The target is acetyl esterase from Acetobacter, possibly a single domain of it.

Target sequence: MACWCFCPVLGGKVAVAGDSAGGNLAAVLAQDGRAGLGPKPVIQLLYYPSLYGEKLFPSHRTYEKGYFLSRRSMQWYGDQYIQKEEDWLHPRFAPGLNPDLQGLPPAVIITAECDPMRDEGTAYAQALERAGVKVIYHCYPGALHAFLNFYAFMPHGKAALRLGGKALKKAFAA

Starting minibinder sequence: SDEARRFFQRVLERASPLASEYSVLVFTLGPGRARVFLFDEDGRPVRALDARLDEDGRVVVEPSEDPDALEFLR

Backbone model:
Amino acid sequence: MACWCFCPVLGGKVAVAGDSAGGNLAAVLAQDGRAGLGPKPVIQLLYYPSLYGEKLFPSHRTYEKGYFLSRRSMQWYGDQYIQKEEDWLHPRFAPGLNPDLQGLPPAVIITAECDPMRDEGTAYAQALERAGVKVIYHCYPGALHAFLNFYAFMPHGKAALRLGGKALKKAFAA
Amino acid sequence: SDEARRFFQRVLERASPLASEYSVLVFTLGPGRARVFLFDEDGRPVRALDARLDEDGRVVVEPSEDPDALEFLR
């Protein structure tokens, strides 16, 4: 098998993406790259990310118990999903609490209206914009947390993936 | 956690040489699990790789057989 260790002197473009807890890590990796602690992504795609650690926002209170409330089967899946997310990213990093966001890569930030983490995504998008970072922000009305995983066949999921893909294509072409 | 962060940093480092020929997307899937998409010059996704930790703690990168990843390539 050919070795994957061959390394040209100049690299091409790398992007980072993640959803929920993975979105937290994607934002952390983007900040690490700016700090010289790893490769610098040219764009970050953040799907309903957690961003502020234990800092509370209104959406946490509004949607605290309603993540997957609509049906019994969804409630069981919701409980398992939340536990899995907390297990692999506990304690959460808080990239949103970084006071210096200048020079971070462009971001696509997708949120779901009916999501405890919605306001974290909104706040980070606004903080990035205030720091001069280009942001594409979209909140999907009526959507629940993790809608890419459980509602992949619904219009919101496909629309969110298409929006991210278009931004990625532009970032690679630049 | 710091261990998940370091794993993804290593994945980004392992994927960076591929960026000389492809545009590269690293998607954070879970603890010790990442997906790497490779895009051609026209921005089309052409390969999907899965990165994971093996029992020796080394990063292993191999072609993805995940149906969702293969559907994304279409």
């Amino acid at each position: 098998m050919a070795c994957w260790c061959f390394c040209p002197v100049l690299g091409g473009k790398v992007a980072v993406a993640g959803d929920s807890a993975g979105g937290n890590l994607a934002a952390v990796l983007a900040q690490d790259g700016r700090a010289g602690l790893g490769p610098k992504p040219v764009i970050q795609l953040l799907y309903y990310p957690s961003l502020y650690g234990e800092k509370l926002f209104p959406s946490h209170r509004t949607y605290e118990k309603g993540y997957f409330l609509s049906r019994r089967s969804m409630q069981w899946y919701g409980d398992q999903y939340i536990q899995k997310e907390e297990d692999w990213l506990h304690p959460r990093f808080a990239p949103g609490l970084n006071p210096d966001l200048q020079g971070l890569p462009p971001a696509v930030i997708i949120t779901a209206e009916c999501d405890p983490m919605r306001d974290e995504g909104t706040a980070y998008a606004q903080a990035l914009e205030r720091a001069g970072v280009k942001v594409i922000y979209h909140c999907y009305p009526g959507a629940l947390h993790a809608f890419l995983n459980f509602y992949a066949f619904m219009p919101h999921g496909k629309a969110a993936l298409r929006l991210g893909g278009k931004a990625l294509k532009k970032a690679f072409a630049a | 956690s710091d261990e998940a962060r370091r794993f993804f940093q290593r994945v980004l480092e392992r994927a960076s040489p591929l960026a000389s020929e492809y545009s590269v997307l690293v998607f954070t899937l879970g603890p010790g699990r990442a997906r790497v998409f490779l895009f051609d010059e026209d921005g089309r996704p052409v390969r999907a790789l899965d990165a994971r930790l093996d029992e020796d703690g080394r990063v292993v990168v191999e072609p993805s057989e995940d149906p969702d990843a293969l559907e994304f390539l279409r």

All structures and binding outcomes here are computed predictions, not assay results.

Q: In the model, does changing the binder's S to G at position 23 and L to V at position 25 tighten or loosen the complex?

A: It loosens the modelled complex, so the starting design remains the template, the best design so far. Both positions lie in the binder's first strand, which pairs with a target strand. Without a side chain, position 23 only grazes target F172, and the shorter valine trades target V16 for F172. The binder shifts, and its A19 loses a backbone hydrogen bond to target G12.

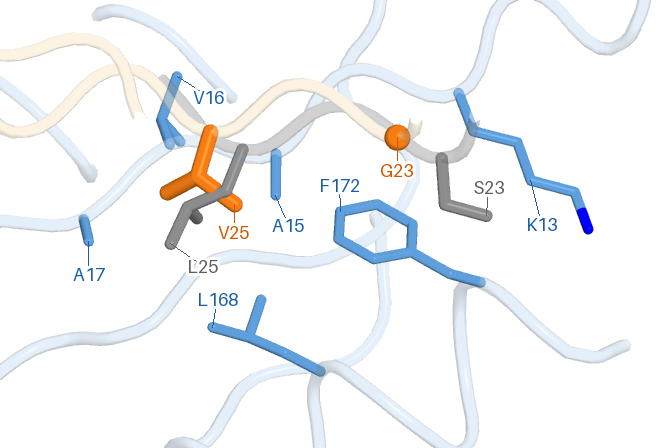
Substitutions S23G and L25V near target V16 and F172, with old side chains gray, new ones orange and target residues blue. Dashes in these pictures mark polar contacts in a single prediction; the text follows the consensus of the predictions, so the two can differ.

Q: With A to S at position 19 and S to T at position 23, is the variant predicted to bind less or more avidly than the template?

A: Far less avidly. In the template, the binder's loop residue A19 rests against target G12 and K13, and its S23 against target F172. The variant has no reliable placement, so contacts cannot explain why such modest changes cost so much.

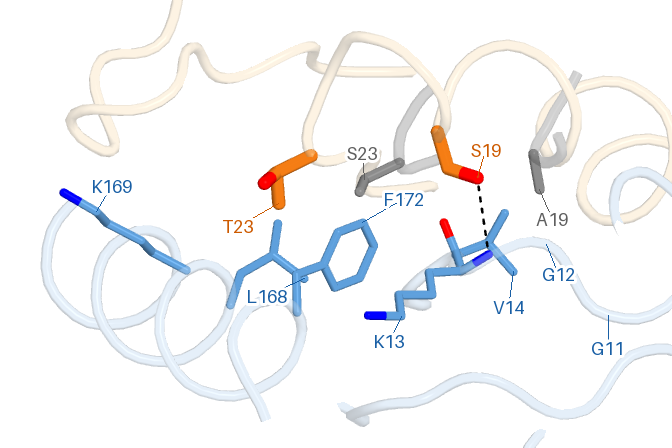
A19S and S23T near target G12, K13 and F172.

Q: Can a variant with R to I at position 5 and Q to F at position 9 out-bind the template?

A: No, it is predicted to fall far short. In the binder's first helix, R5 forms a salt bridge and Q9 a hydrogen bond with target D32. Neither replacement can do so. The phenylalanine reaches target L29 and P39, but the binder shifts and may leave the acidic D32 without a polar partner.

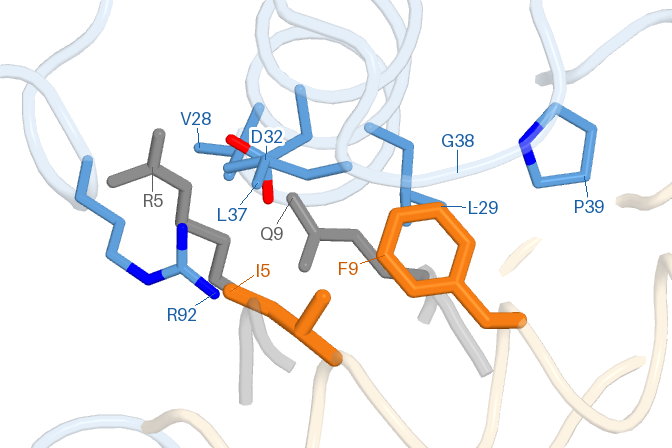
R5I and Q9F near target L29, D32 and P39.

Q: What do Q to R at position 9 and P to D at position 31 do to the modelled complex?

A: They loosen it. The new arginine pairs with target D32 and hydrogen-bonds to the backbone of target L37. However, binder loop position 31 gives up its contact with target W88, and the binder moves. Losing proline against an aromatic ring may outweigh the added salt bridge.

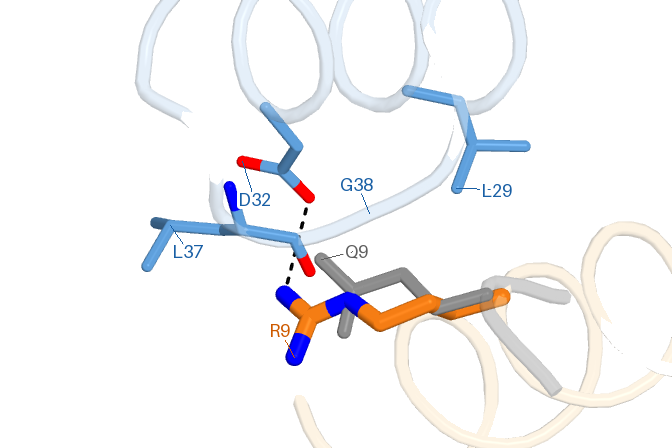
Q9R near target D32 and L37.

Q: Is binding expected to be less or more avid with A to K at position 19 and L to I at position 25?

A: Far less avid. The template's L25 nestles against target A15, V16 and L168. Isoleucine branches closer to the backbone and may fit poorly there, but no dependable complex emerges, and the lysine could equally be responsible.

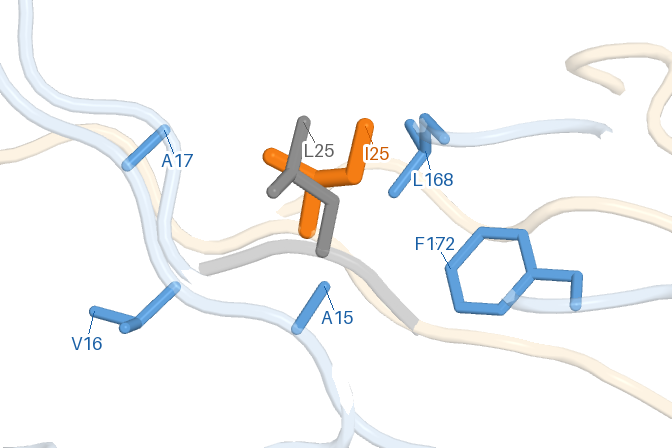
L25I near target A15, V16 and L168, with the variant laid onto the earlier design's pose.

Q: Can R to M at position 5 with E to D at position 13 beat the template?

A: No, predicted binding falls far short. Methionine touches target L25, V28, L29 and F93 but forfeits the salt bridge to D32. Farther along the binder's helix, the shorter aspartate hardly reaches target P39. The extra nonpolar contact apparently fails to cover these losses.

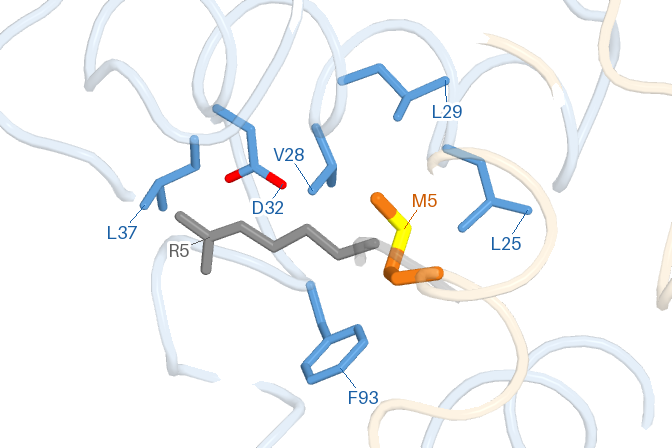
R5M near target L25, V28, D32 and F93.

Q: Do R to N at position 5 and R to K at position 47 tighten or loosen the computed complex?

A: They loosen it greatly. Asparagine hydrogen-bonds to target D32 but lacks arginine's charge and its reach to target V28 and F93. Binder F8 also loses target W88. Position 47, in the binder's third strand, makes no lasting contact either way, so position 5 is the likelier cause.

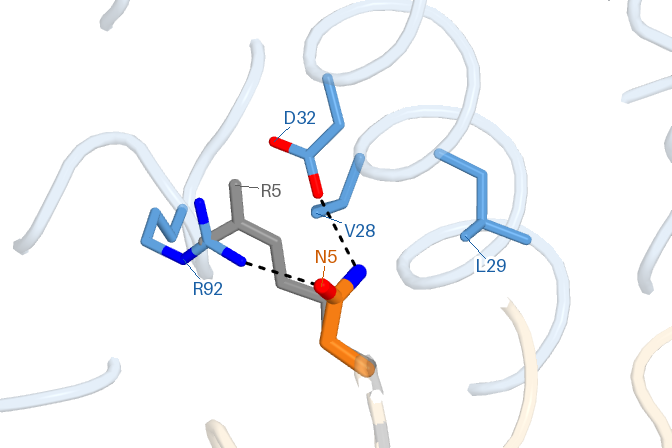
R5N near target V28 and D32, with the old binder laid onto the new pose.

Q: How avidly is a variant with L to I at position 25 and G to T at position 43 predicted to bind?

A: Far less avidly than the template. The threonine, in a binder loop, gains contact with target K169, while isoleucine picks up target A17 but loses V16 and L168. Both variants with this isoleucine fare badly, suggesting that leucine's shape matters.

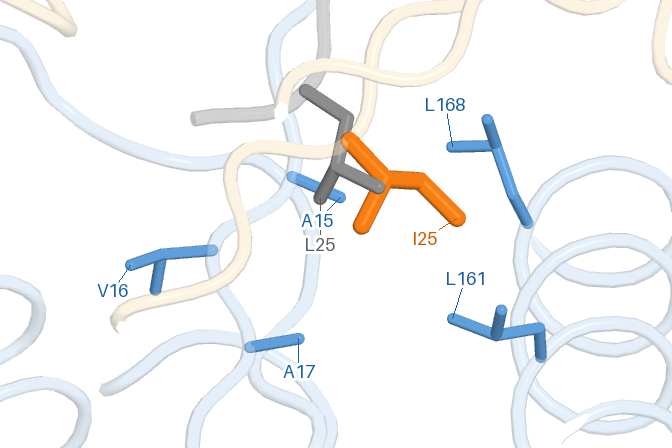
L25I near target V16, A17 and L168.

Q: Can S to N at position 23 with V to L at position 24 out-bind the template?

A: Yes, in the prediction it can, and this variant becomes the template. Asparagine stays against target F172 and adds a hydrogen bond to the backbone of target K13. Leucine keeps the strand pairing with target K13 and A15, while its side chain meets L10 instead of V14. The binder shifts, bringing its F8 onto target V14. Either substitution could supply the gain.

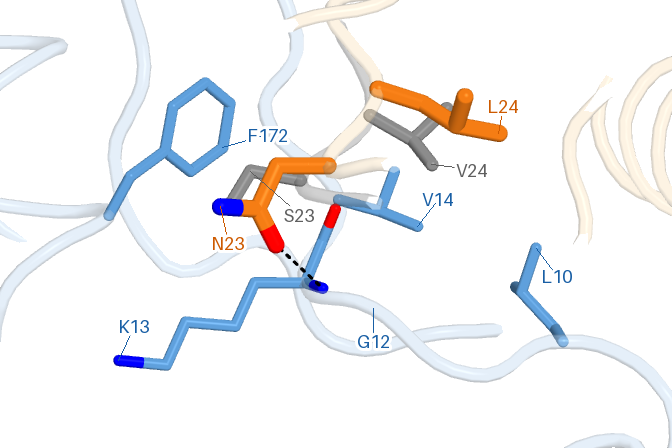
S23N and V24L near target L10, K13 and F172.

Q: In the model, do T to V at position 28 and L to F at position 73 tighten or loosen the complex?

A: They tighten it, and both are carried forward. Valine drops threonine's side-chain hydrogen bonds to the target backbone but keeps the strand pairing with A17 and the contacts with target G22 and L25, surroundings that plausibly suit a nonpolar group. In the binder's second helix, phenylalanine reaches target G165, where leucine made no regular contact. Their separate contributions are unknown.

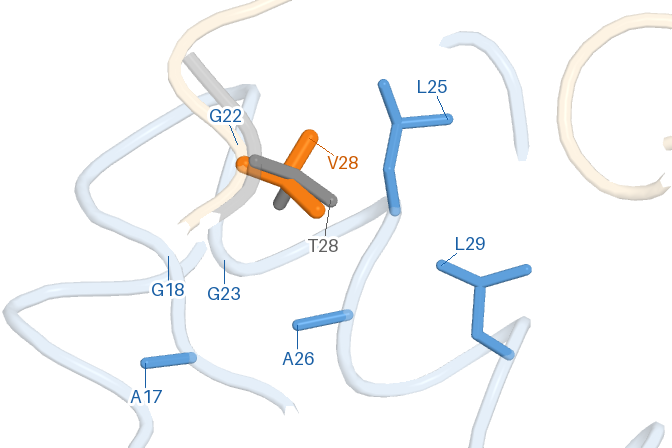
T28V near target A17, G22 and L25.

Q: Is predicted binding less or more avid with F to E at position 8 and V to P at position 28?

A: Far less avid. Binder F8 covers target V14, V16, L29 and P39, a nonpolar patch that probably suits glutamate poorly. Proline has no backbone NH, and position 28 loses its hydrogen bond to target A17. The binder shifts, and its R5 parts from target D32.

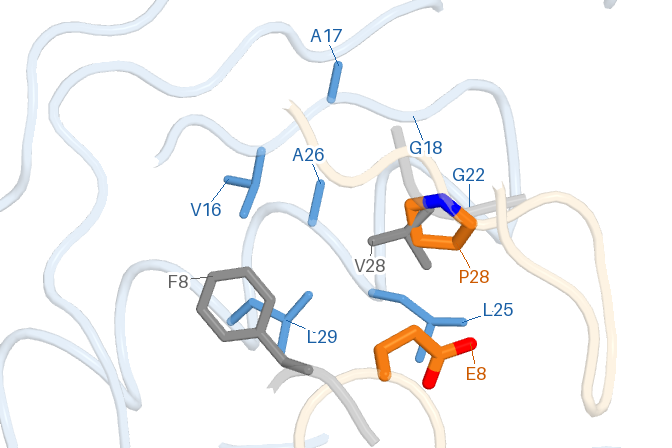
F8E and V28P near target V16, A17 and L29.

Q: Can R to V at position 5 with Q to L at position 9 outdo the template?

A: No, it roughly ties in the prediction, and the template stays. Valine touches target D32 without a salt bridge, while leucine settles against target W4 and P39, which glutamine only brushed. A gain may offset a loss, or the bridge may matter less in this template.

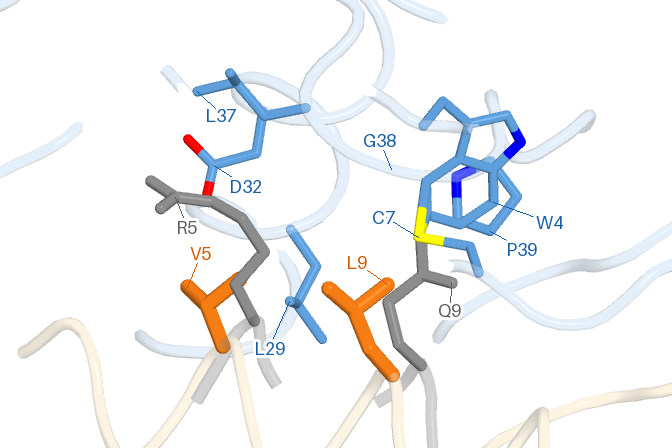
R5V and Q9L near target W4, D32 and P39.

Q: Do L to V at position 24 and L to P at position 25 tighten or loosen the modelled complex?

A: They loosen it greatly, leaving no credible binding pose. Valine paired with the target strand in the starting design, so proline is the stronger suspect. It probably distorts the binder's strand and removes leucine's fit against target V16 and L168.

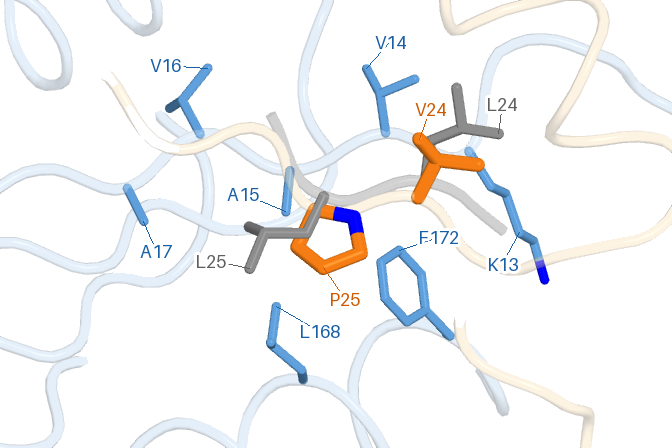
L24V and L25P near target A15, V16 and L168.

Q: With A to M at position 19 and L to F at position 25, is the variant expected to bind less or more avidly?

A: Less avidly. Methionine spreads over target L10, G12, K13 and V14, and phenylalanine reaches target L45 and F172 while leaving V16. The added bulk seems to displace the binder, whose F8 loses target V14 and V16.

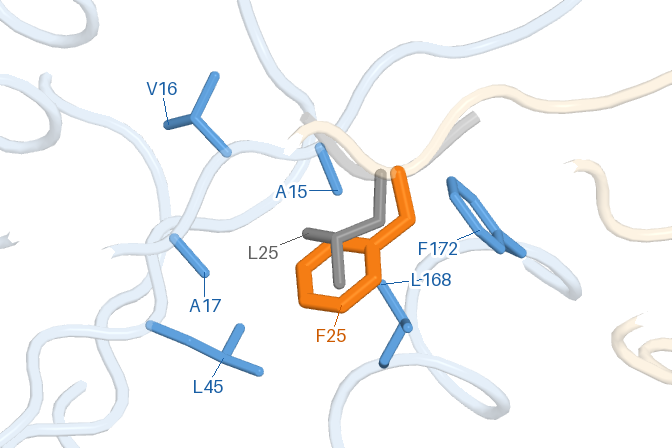
L25F near target V16, L45 and F172.

Q: Can N to G at position 23 with L to P at position 25 out-bind the template?

A: No, it is predicted to fall far short, with no trustworthy placement. Glycine cannot make asparagine's side-chain hydrogen bond to target K13, and proline again interrupts the binder's pairing strand. Both residues generally disfavor strands.

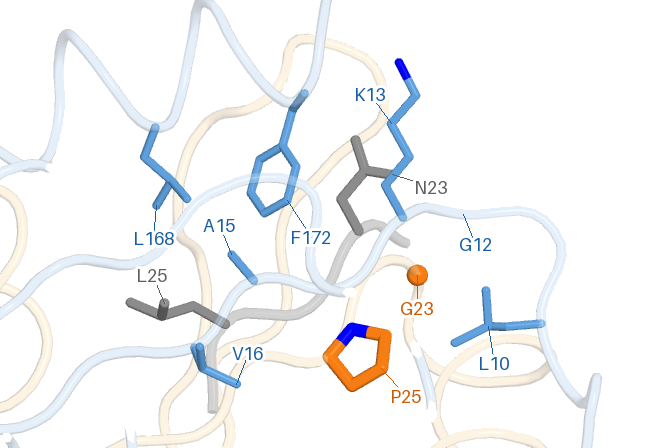
N23G and L25P near target K13, V16 and F172, with the variant laid onto the earlier design's pose.

Q: In the model, do Q to L at position 9 and G to A at position 30 tighten or loosen the complex?

A: They tighten it, giving a new template. Leucine lies against target W4, and binder R5 now presses against its salt-bridge partner, target D32. Alanine, at the end of the first strand, only skims target L25. The same leucine tied when R5 was replaced, so the two may work well together, though alanine could also help by stiffening the backbone.

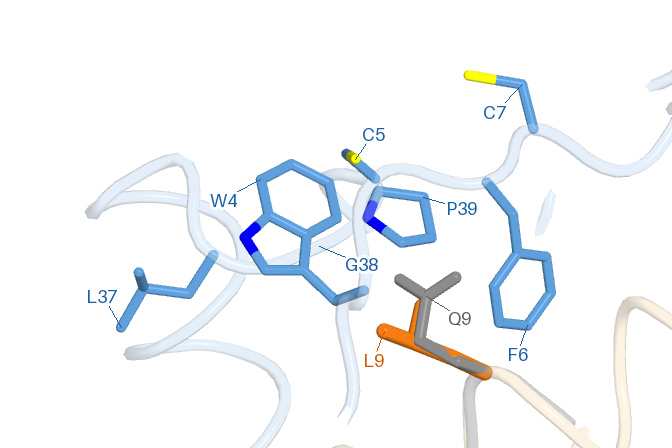
Q9L near target W4 and P39.

Q: Is predicted binding less or more avid with D to N at position 2 and R to I at position 6?

A: About equally avid, so the template stays. Both sit early in the binder's first helix. Aspartate only grazed target M1, and neither arginine nor the replacements hold a target contact, which probably explains the tie.

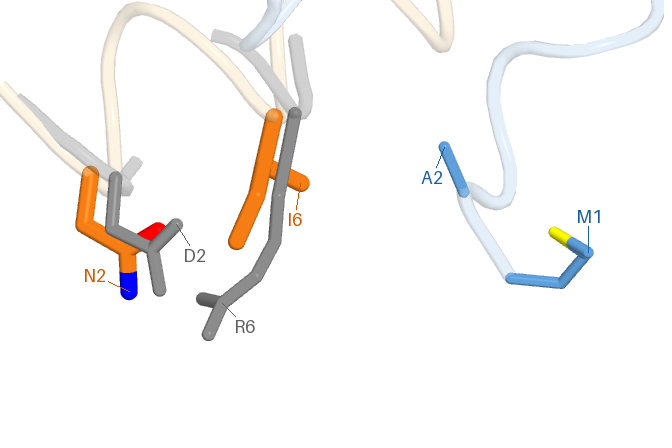
D2N and R6I near target M1 and A2.

Q: Which design is best overall?

A: The one carrying Q9L, S23N, V24L, T28V, G30A and L73F. It is predicted to bind far better than the starting design, with a confidently modelled interface.

Final sequence: SDEARRFFLRVLERASPLASEYNLLVFVLAPGRARVFLFDEDGRPVRALDARLDEDGRVVVEPSEDPDALEFFR

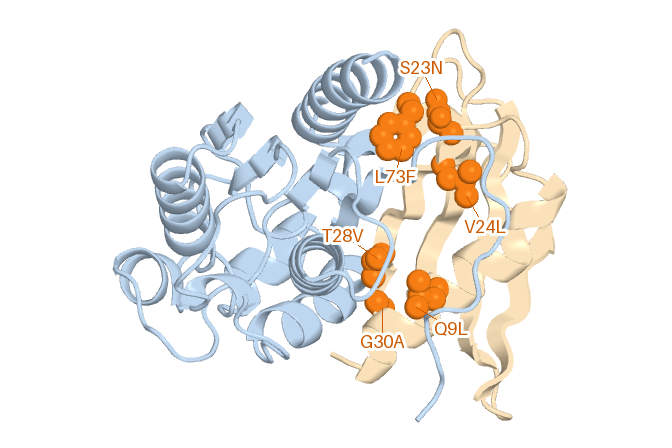
The whole final complex, target pale blue and binder pale orange, with side chains that differ from the start as orange spheres.

Q: What does this target want from a binder?

A: The predictions favor a strand whose positions 24, 26 and 28 pair with the backbone of target K13, A15 and A17. Along it, they favor asparagine at 23 for hydrogen bonding, leucine at 24, leucine at 25 against target V16 and L168, and valine at 28 against target G22 and L25.

In the first helix, they favor nonpolar F8, L9 and L12 over target W4, V14, V16, L29 and P39, with R5 facing target D32, though that salt bridge may be dispensable. Binder F39, F72 and F73 supply aromatic cover for the target helix bearing L161, G165, L168 and F172.

The predictions disfavor proline in the pairing strand, acid at position 8, replacing L25, and bulk that displaces existing contacts. Because substitutions come in pairs, each single-position preference remains an inference.